User: The target is a YecA family protein from Cellvibrio.

Target sequence: MSLVEDAPISLTGAETIGDMAGDAGARRFIAALLMSPDCPAYSMNPDQLDGYLRAVAAEPKPTDIKDWMPLVFGGELPGFISGYPIDMITNALISLYNSHRAQVLNNQCTLSFPYEYAEDRASRIQAEQWARGFMQGYIFWQDIWSQYLDENQTGSNLAVILPISTNDEIDDILATISAVADANYALQTGVTIPDLTQMFNRLPQKVIEYGRIAHIIRSNSYAEACERATP

Starting nanobody sequence: QVQLVESGGGLVQAGGSLRLSCVVSGSISDENSMGWYRQAPGKQRELVAAITIFAYKHYVDSVKGRFTISKDNAKKTVYLQMNSLKPEDTADYFCNLFLTGEDDKSVWGQGTQVTVSS

The predicted pose of the binder on its target:
């Protein structure tokens, strides 16, 4: 079953019991599950998962849930977590993914946490964890993104039709999200506090720009695949 | 304990190339960032290039297009490929490992000298 598509999958049909079928219900269920002591030790926390799903839902290339779901739980899929079968967990993750996919397609980014820089790390921990999850989703697609970040693009075998400013734009997006993910490291590398503050404030804008570029990449990859399929 | 061992420095003529290596010994979490810094005589240590735990690469403007940082996780090694070297690149080059956590630990190597002659 392919659960990854360009458009959100609607949970249509008769009204289900309670809010478990809605986005809010799926969020509550998954958050409780991830905090369960039965969850695998290297599982994502809820903030990290939300960022991860946003990056995966940008879909610079079509993907299968089988490819991205295991990372949520540290690399392996258990059959059950806290007595819930993996199929139920999968359906909840699909619902959350579709919510993010809808925001990507509508150029929206709704963040449920403060994303202002604060010297106190605890005050910015939600943004930090979200951005770390997002960067894990970026790494999931690293082979595609690296083609657009390679400084030696002129030597590449890929026929990429993107403006040169897109490389600078990708670099700025990833610098911003990376700085949110590890603000103290950004400071060590020489980012100033005023610049870091601006980077935090611009997080939703940069996430939206990431999805726009991913769409361009996906369109080019589809065109190339069609060309190769002609005998 | 975690230790960093740099290698690959030396004397090279302007326009030449060098590749620096930094090997991490000891047990480390996968949540680390690594970078190359340099210090010329009489100057403060400055960032040259960094690679974050999220594979994002950052370069100081003076080396963009000439230097490339890369990481081999299996070998626990970070590299700095330095092309089109200029005399102003002459410095001691230091590897840094940054361990994000409660205490935000930073580990430095001993350095390797790069000298670029005219």
């Amino acid at each position: 079953m392919s659960l990854v598509e360009d458009a959100p999958i609607s949970l249509t049909g008769a009204e289900t019991i309670g809010d478990m079928a809605g986005d809010a219900g799926a969020r509550r269920f998954i958050a409780a599950l991830l905090m369960s002591p039965d969850c695998p030790a290297y599982s994502m926390n809820p903030d990290q998962l939300d960022g991860y799903l946003r990056a995966v839902a940008a879909e610079p290339k079509p993907t299968d849930i089988k490819d991205w779901m295991p990372l949520v739980f540290g690399g392996e899929l258990p059959g059950f977590i806290s007595g819930y079968p993996i199929d139920m967990i999968t359906n909840a993750l699909i619902s959350l993914y579709n919510s993010h996919r809808a925001q990507v397609l509508n150029n929206q980014c709704t963040l449920s946490f403060p994303y202002e820089y604060a010297e106190d790390r605890a005050s910015r921990i939600q943004a930090e964890q979200w951005a770390r999850g997002f960067m894990q989703g970026y790494i999931f697609w690293q082979d595609i993104w690296s083609q657009y970040l390679d400084e030696n693009q002129t030597g590449s075998n890929l026929a990429v039709i993107l403006p040169i400013s897109t490389n600078d734009e990708i670099d700025d997006i990833l610098a911003t999200i990376s700085a949110v993910a590890d603000a103290n490291y950004a400071l060590q590398t020489g980012v100033t506090i005023p610049d870091l503050t601006q980077m935090f404030n611009r997080l939703p804008q940069k996430v939206i720009e990431y999805g726009r570029i991913a769409h361009i990449i996906r369109s080019n990859s589809y065109a190339e695949a069609c060309e190769r399929a002609t005998p | 304990q975690v230790q960093l061992v740099e290698s690959g420095g030396g004397l090279v003529q302007a326009g030449g190339s060098l590749r620096l290596s930094c090997v991490v010994s000891g047990s480390i979490s996968d949540e680390n960032s690594m970078g190359w810094y340099r210090q010329a005589p009489g100057k403060q240590r400055e960032l040259v290039a960094a690679i974050t735990i999220f594979a994002y690469k950052h370069y100081v403007d003076s080396v963009k297009g000439r230097f490339t940082i890369s990481k081999d996780n299996a070998k626990k090694t970070v590299y700095l490929q330095m092309n089109s070297l200029k005399p102003e690149d002459t410095a001691d080059y230091f590897c840094n490992l940054f361990l994000t956590g409660e205490d935000d630990k930073s580990v430095w190597g001993q350095g390797t000298q790069v000298t670029v002659s005219s």

Every structure and every effect on binding discussed here is computed, not measured.

What does the binder mutation S33G do, numbering each chain sequentially?

Reply: Ser33, in CDR1, rests against the target's Tyr185. Glycine here is predicted to be strongly deleterious, so the starting design remains the parent. The variant cannot be placed reliably on the target, leaving no contacts to read. Removing the side chain may both take away packing and loosen the loop.

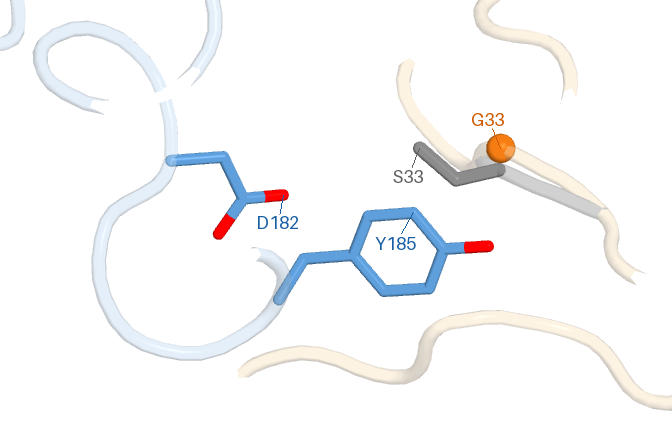
S33G laid onto the parent's pose, with the old side chain in gray, the new residue in orange and the target's Asp182 and Tyr185 in blue. In every panel, a dashed line is a polar contact in that particular model; the discussion ignores those that don't recur across predictions.

User: What about D104E?

Reply: Asp104, in CDR3, forms a salt bridge with the target's Arg121 and both touches and hydrogen-bonds to its Asn184. The mutation is predicted to be neutral and is not kept. Glutamate preserves those contacts but lies near the target's like-charged Asp182. Elsewhere, binder Tyr56 gains contact with target Met135, and binder Lys64 pairs with target Asp171. These additions and the repulsion may cancel out.

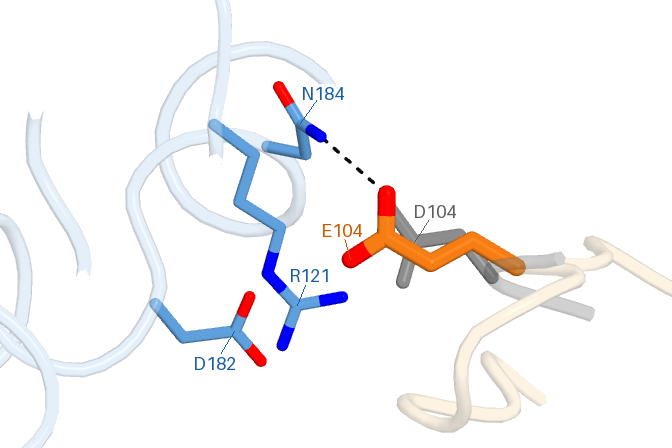
D104E with the target's Arg121, Asp182 and Asn184.

User: How does S106N fare?

Reply: Ser106, in CDR3, only grazes the target's Gln188. The variant scores above the parent and takes its place. Asn106 hydrogen-bonds to that glutamine, probably because its amide reaches farther than the serine hydroxyl. The predicted gain comes despite the loss of the salt bridge between binder Asp104 and target Arg121.

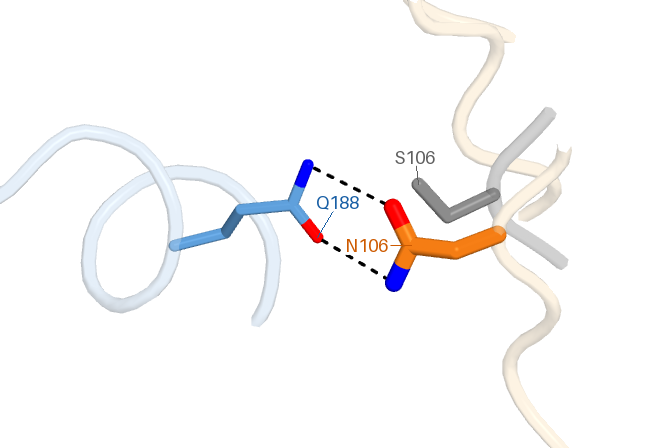
S106N with the target's Gln188.

User: With Asn106 in place, what does F54W do?

Reply: Phe54, in CDR2, lies against the target's Arg132, Met135, Gln136 and Ile139, all in a helical patch. Predicted affinity is much lower with tryptophan, so the parent stands. The larger ring leaves target Gln136 and reaches Ser178 and Ala181. Meanwhile, binder Tyr56 loses its packing against target Ser178, as does binder Thr100 against target Asp182. The extra bulk seems to disturb the fit of its neighbours.

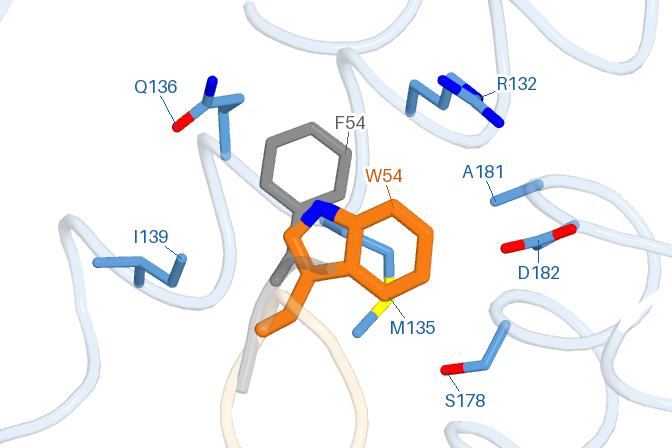
F54W with the target's Arg132, Met135, Gln136, Ile139, Ser178, Ala181 and Asp182.

User: And M34S?

Reply: Met34, in CDR1, hydrogen-bonds through its backbone to the target's Tyr185. The variant scores about level with the parent and is not carried forward. Serine makes the same bond, which plausibly explains the tolerance, since a backbone contact needs no particular side chain. Binder Thr68 gains a hydrogen bond to target Asn152, while binder Tyr56 loses touch with target Ser178.

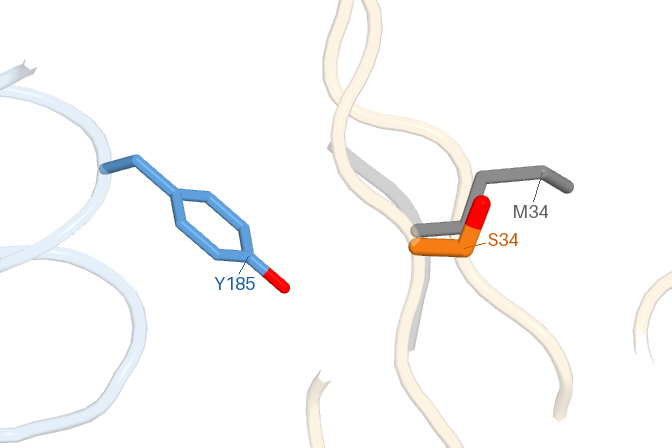
M34S with the target's Tyr185.

User: What happens with F98Q?

Reply: Phe98, in CDR3, nestles against the target's Asn184, Tyr185 and Gln188. Glutamine is predicted to destabilize the complex, and phenylalanine stays. Gln98 still touches target Tyr185 and hydrogen-bonds to Gln188, but the rest of its packing is gone. Binder Glu31 also loses its salt bridge to target Arg132, and binder Thr100 its hydrogen bond and packing with target Asp182. A new polar bond apparently cannot replace the broad ring, which may help seat the nearby loops.

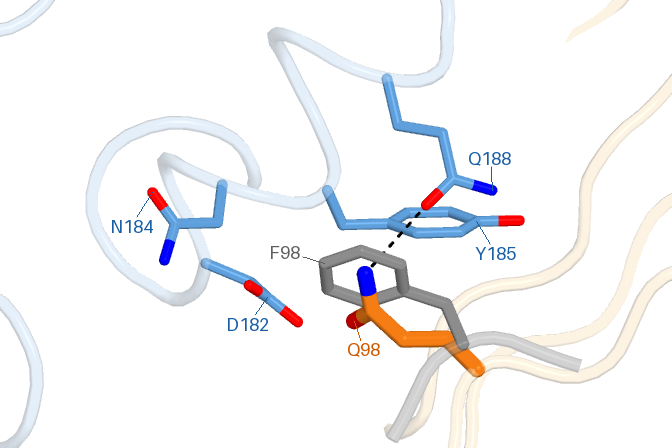
F98Q with the target's Asp182, Asn184, Tyr185 and Gln188.

User: What does G101A do?

Reply: Gly101, in CDR3, makes a backbone hydrogen bond to the target's Arg121. Alanine brings a large predicted loss and is dropped. No dependable binding arrangement emerges, so contacts cannot explain the result. The loop may need a backbone shape that only glycine adopts easily, or there may be no room for a methyl group.

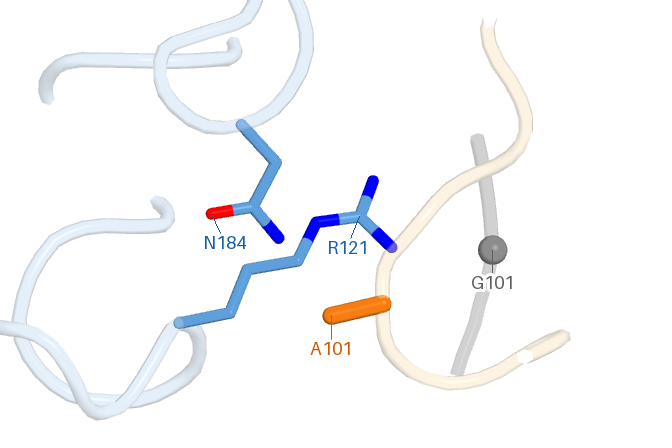
G101A laid onto the parent's pose, with the target's Arg121 and Asn184.

User: How about F54G?

Reply: This removes the CDR2 ring that covers the target's Arg132, Met135, Gln136 and Ile139. It is predicted to be neutral, and the parent keeps Phe54. Gly54 only brushes the target's Met135, Tyr138 and Ile139. Binder Tyr56 trades its hydrogen bond to the backbone of target Asp171 for packing against that residue, and binder Phe98 gains contact with target Asp182. The ring may contribute less than its contacts suggest, or these adjustments may compensate for it.

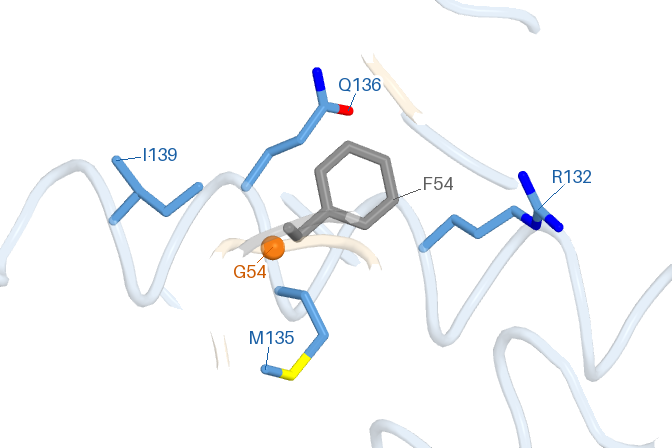
F54G with the target's Arg132, Met135, Gln136 and Ile139.

User: What is predicted for N106F?

Reply: Asn106 supplies a hydrogen bond from CDR3 to the target's Gln188. The variant scores far below the parent, so asparagine remains. The modelled complex is too uncertain to assign contacts. Phenylalanine cannot make the amide's hydrogen bond, and its ring may be too bulky for this polar spot.

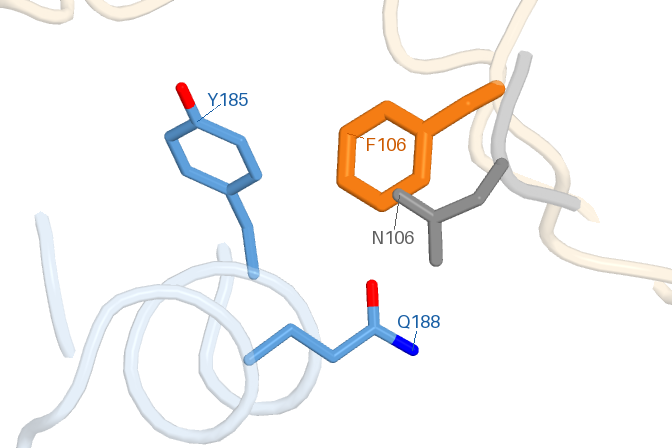
N106F with the target's Tyr185 and Gln188.

User: And N96G?

Reply: Asn96, in CDR3, also hydrogen-bonds to the target's Gln188. The mutation is predicted to destabilize the complex severely and is not kept. The variant finds no convincing position on the target. Glycine has no side chain to make the bond, and it could also make the base of the loop too flexible.

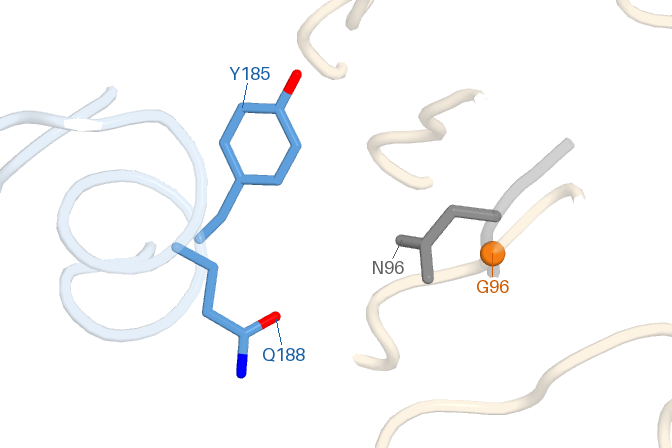
N96G with the target's Tyr185 and Gln188.

User: What does I53M do?

Reply: Ile53, in CDR2, leans on the target's Arg132. Methionine is predicted to be beneficial, and this variant, which also carries S106N, becomes the parent. Met53 keeps the contact and extends to target Asp182, while binder Tyr56 adds packing against target Asp171. A longer, unbranched side chain probably follows this surface more closely than isoleucine can.

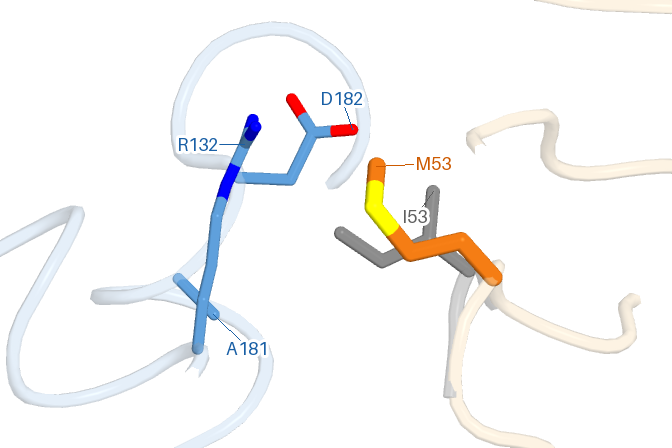
I53M with the target's Arg132, Ala181 and Asp182.

User: How does T100S fare on that parent?

Reply: Thr100, in CDR3, both hydrogen-bonds to and presses against the target's Asp182. Predicted affinity is essentially unchanged, and threonine is retained. Serine keeps the hydrogen bond but gives up the packing, which suggests that the threonine methyl group adds little.

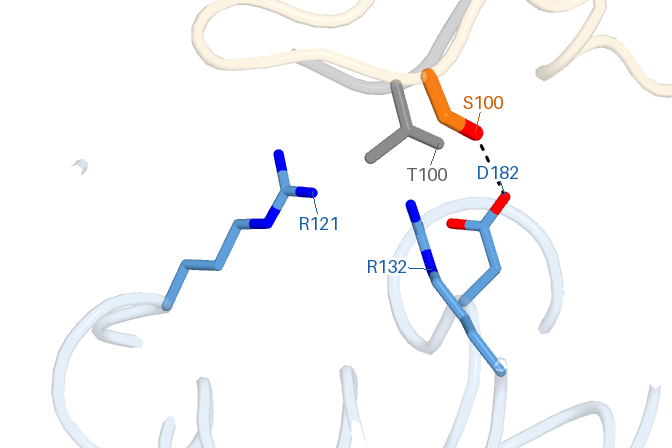
T100S with the target's Arg121, Arg132 and Asp182.

User: What about F54W, now that the binder has Met53 beside it?

Reply: Phe54 still contacts the target's Arg132, Met135, Gln136 and Ile139. The variant scores below the parent and is set aside. Trp54 gives up target Gln136 and reaches Ala181 and Asp182. Binder Met53 loses its contacts with target Arg132 and Asp182, and binder Thr52 no longer touches target Tyr185. Tryptophan again appears to claim space at its neighbours' expense.

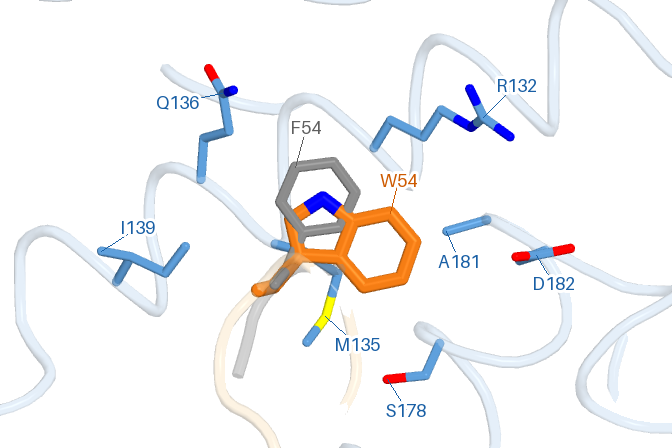
F54W with the target's Arg132, Met135, Gln136, Ile139, Ser178, Ala181 and Asp182.

User: What happens with F98D?

Reply: In the parent, the Phe98 ring of CDR3 sits against the target's Asn184, Tyr185 and Gln188. Aspartate is predicted to be strongly deleterious and is not adopted. It keeps only the contact with target Tyr185 and places a negative charge near target Asp182. As with glutamine, binder Glu31 loses its salt bridge and binder Thr100 its hold on target Asp182. Losing the ring probably hurts both variants, with charge repulsion adding to the cost here.

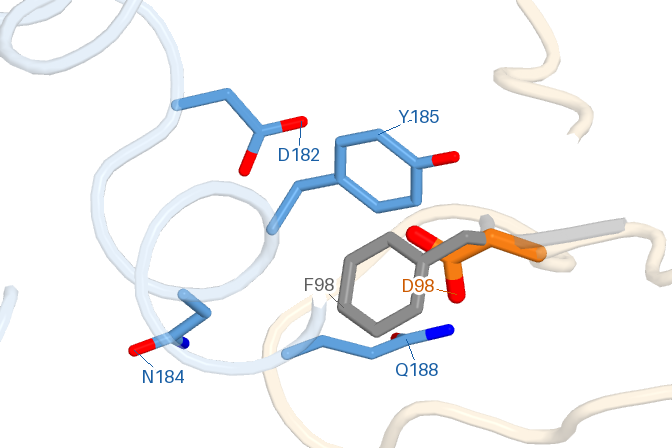
F98D with the target's Asp182, Asn184, Tyr185 and Gln188.

User: Which design comes out best, and what does this target want from a binder?

Reply: The best design carries S106N and I53M. It scores far above the start, and its interface is predicted with confidence.

Its sequence: QVQLVESGGGLVQAGGSLRLSCVVSGSISDENSMGWYRQAPGKQRELVAAITMFAYKHYVDSVKGRFTISKDNAKKTVYLQMNSLKPEDTADYFCNLFLTGEDDKNVWGQGTQVTVSS

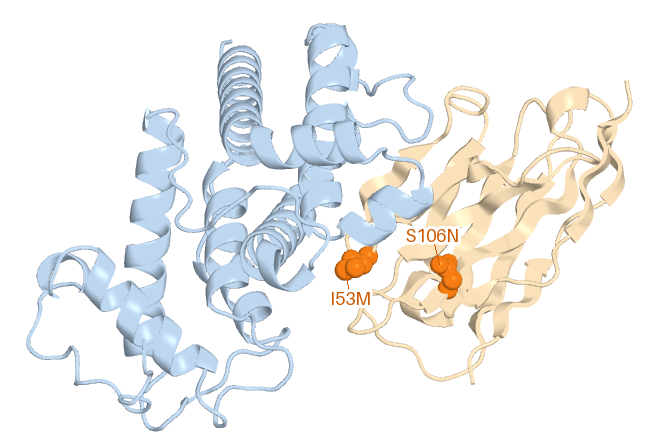
The whole final complex, with the target in pale blue, the binder in pale orange and the side chains changed by I53M and S106N as orange spheres.

The predictions favor a binder centred on the target's helical Asn184, Tyr185 and Gln188. Target Gln188 takes hydrogen bonds from the binder's Tyr37, Asn96 and Asn106, and asparagine is the preferred residue among those tried at 96 and 106. Target Tyr185 is met by the binder's Ser33, Ala50, Thr52 and aromatic Phe98, along with the backbone at position 34, where serine serves as well as methionine.

Around that centre, the predictions favor a flexible methionine at binder position 53, spanning target Arg132 and Asp182, and glycine at binder position 101. Either threonine or serine at binder position 100 can offer a hydroxyl to target Asp182, and either acidic residue suits binder position 104. The binder's Glu31, Leu47 and Tyr56 contact the target's Arg132, Thr189 and Asp171 respectively, but no variant tests them, or binder Tyr37.

On the binder, the changes to avoid are glycine at 33 or 96, alanine at 101, phenylalanine at 106, and glutamine or especially aspartate at 98. Position 54 appears to have a size limit: the predictions accept phenylalanine or even glycine there, but disfavor tryptophan.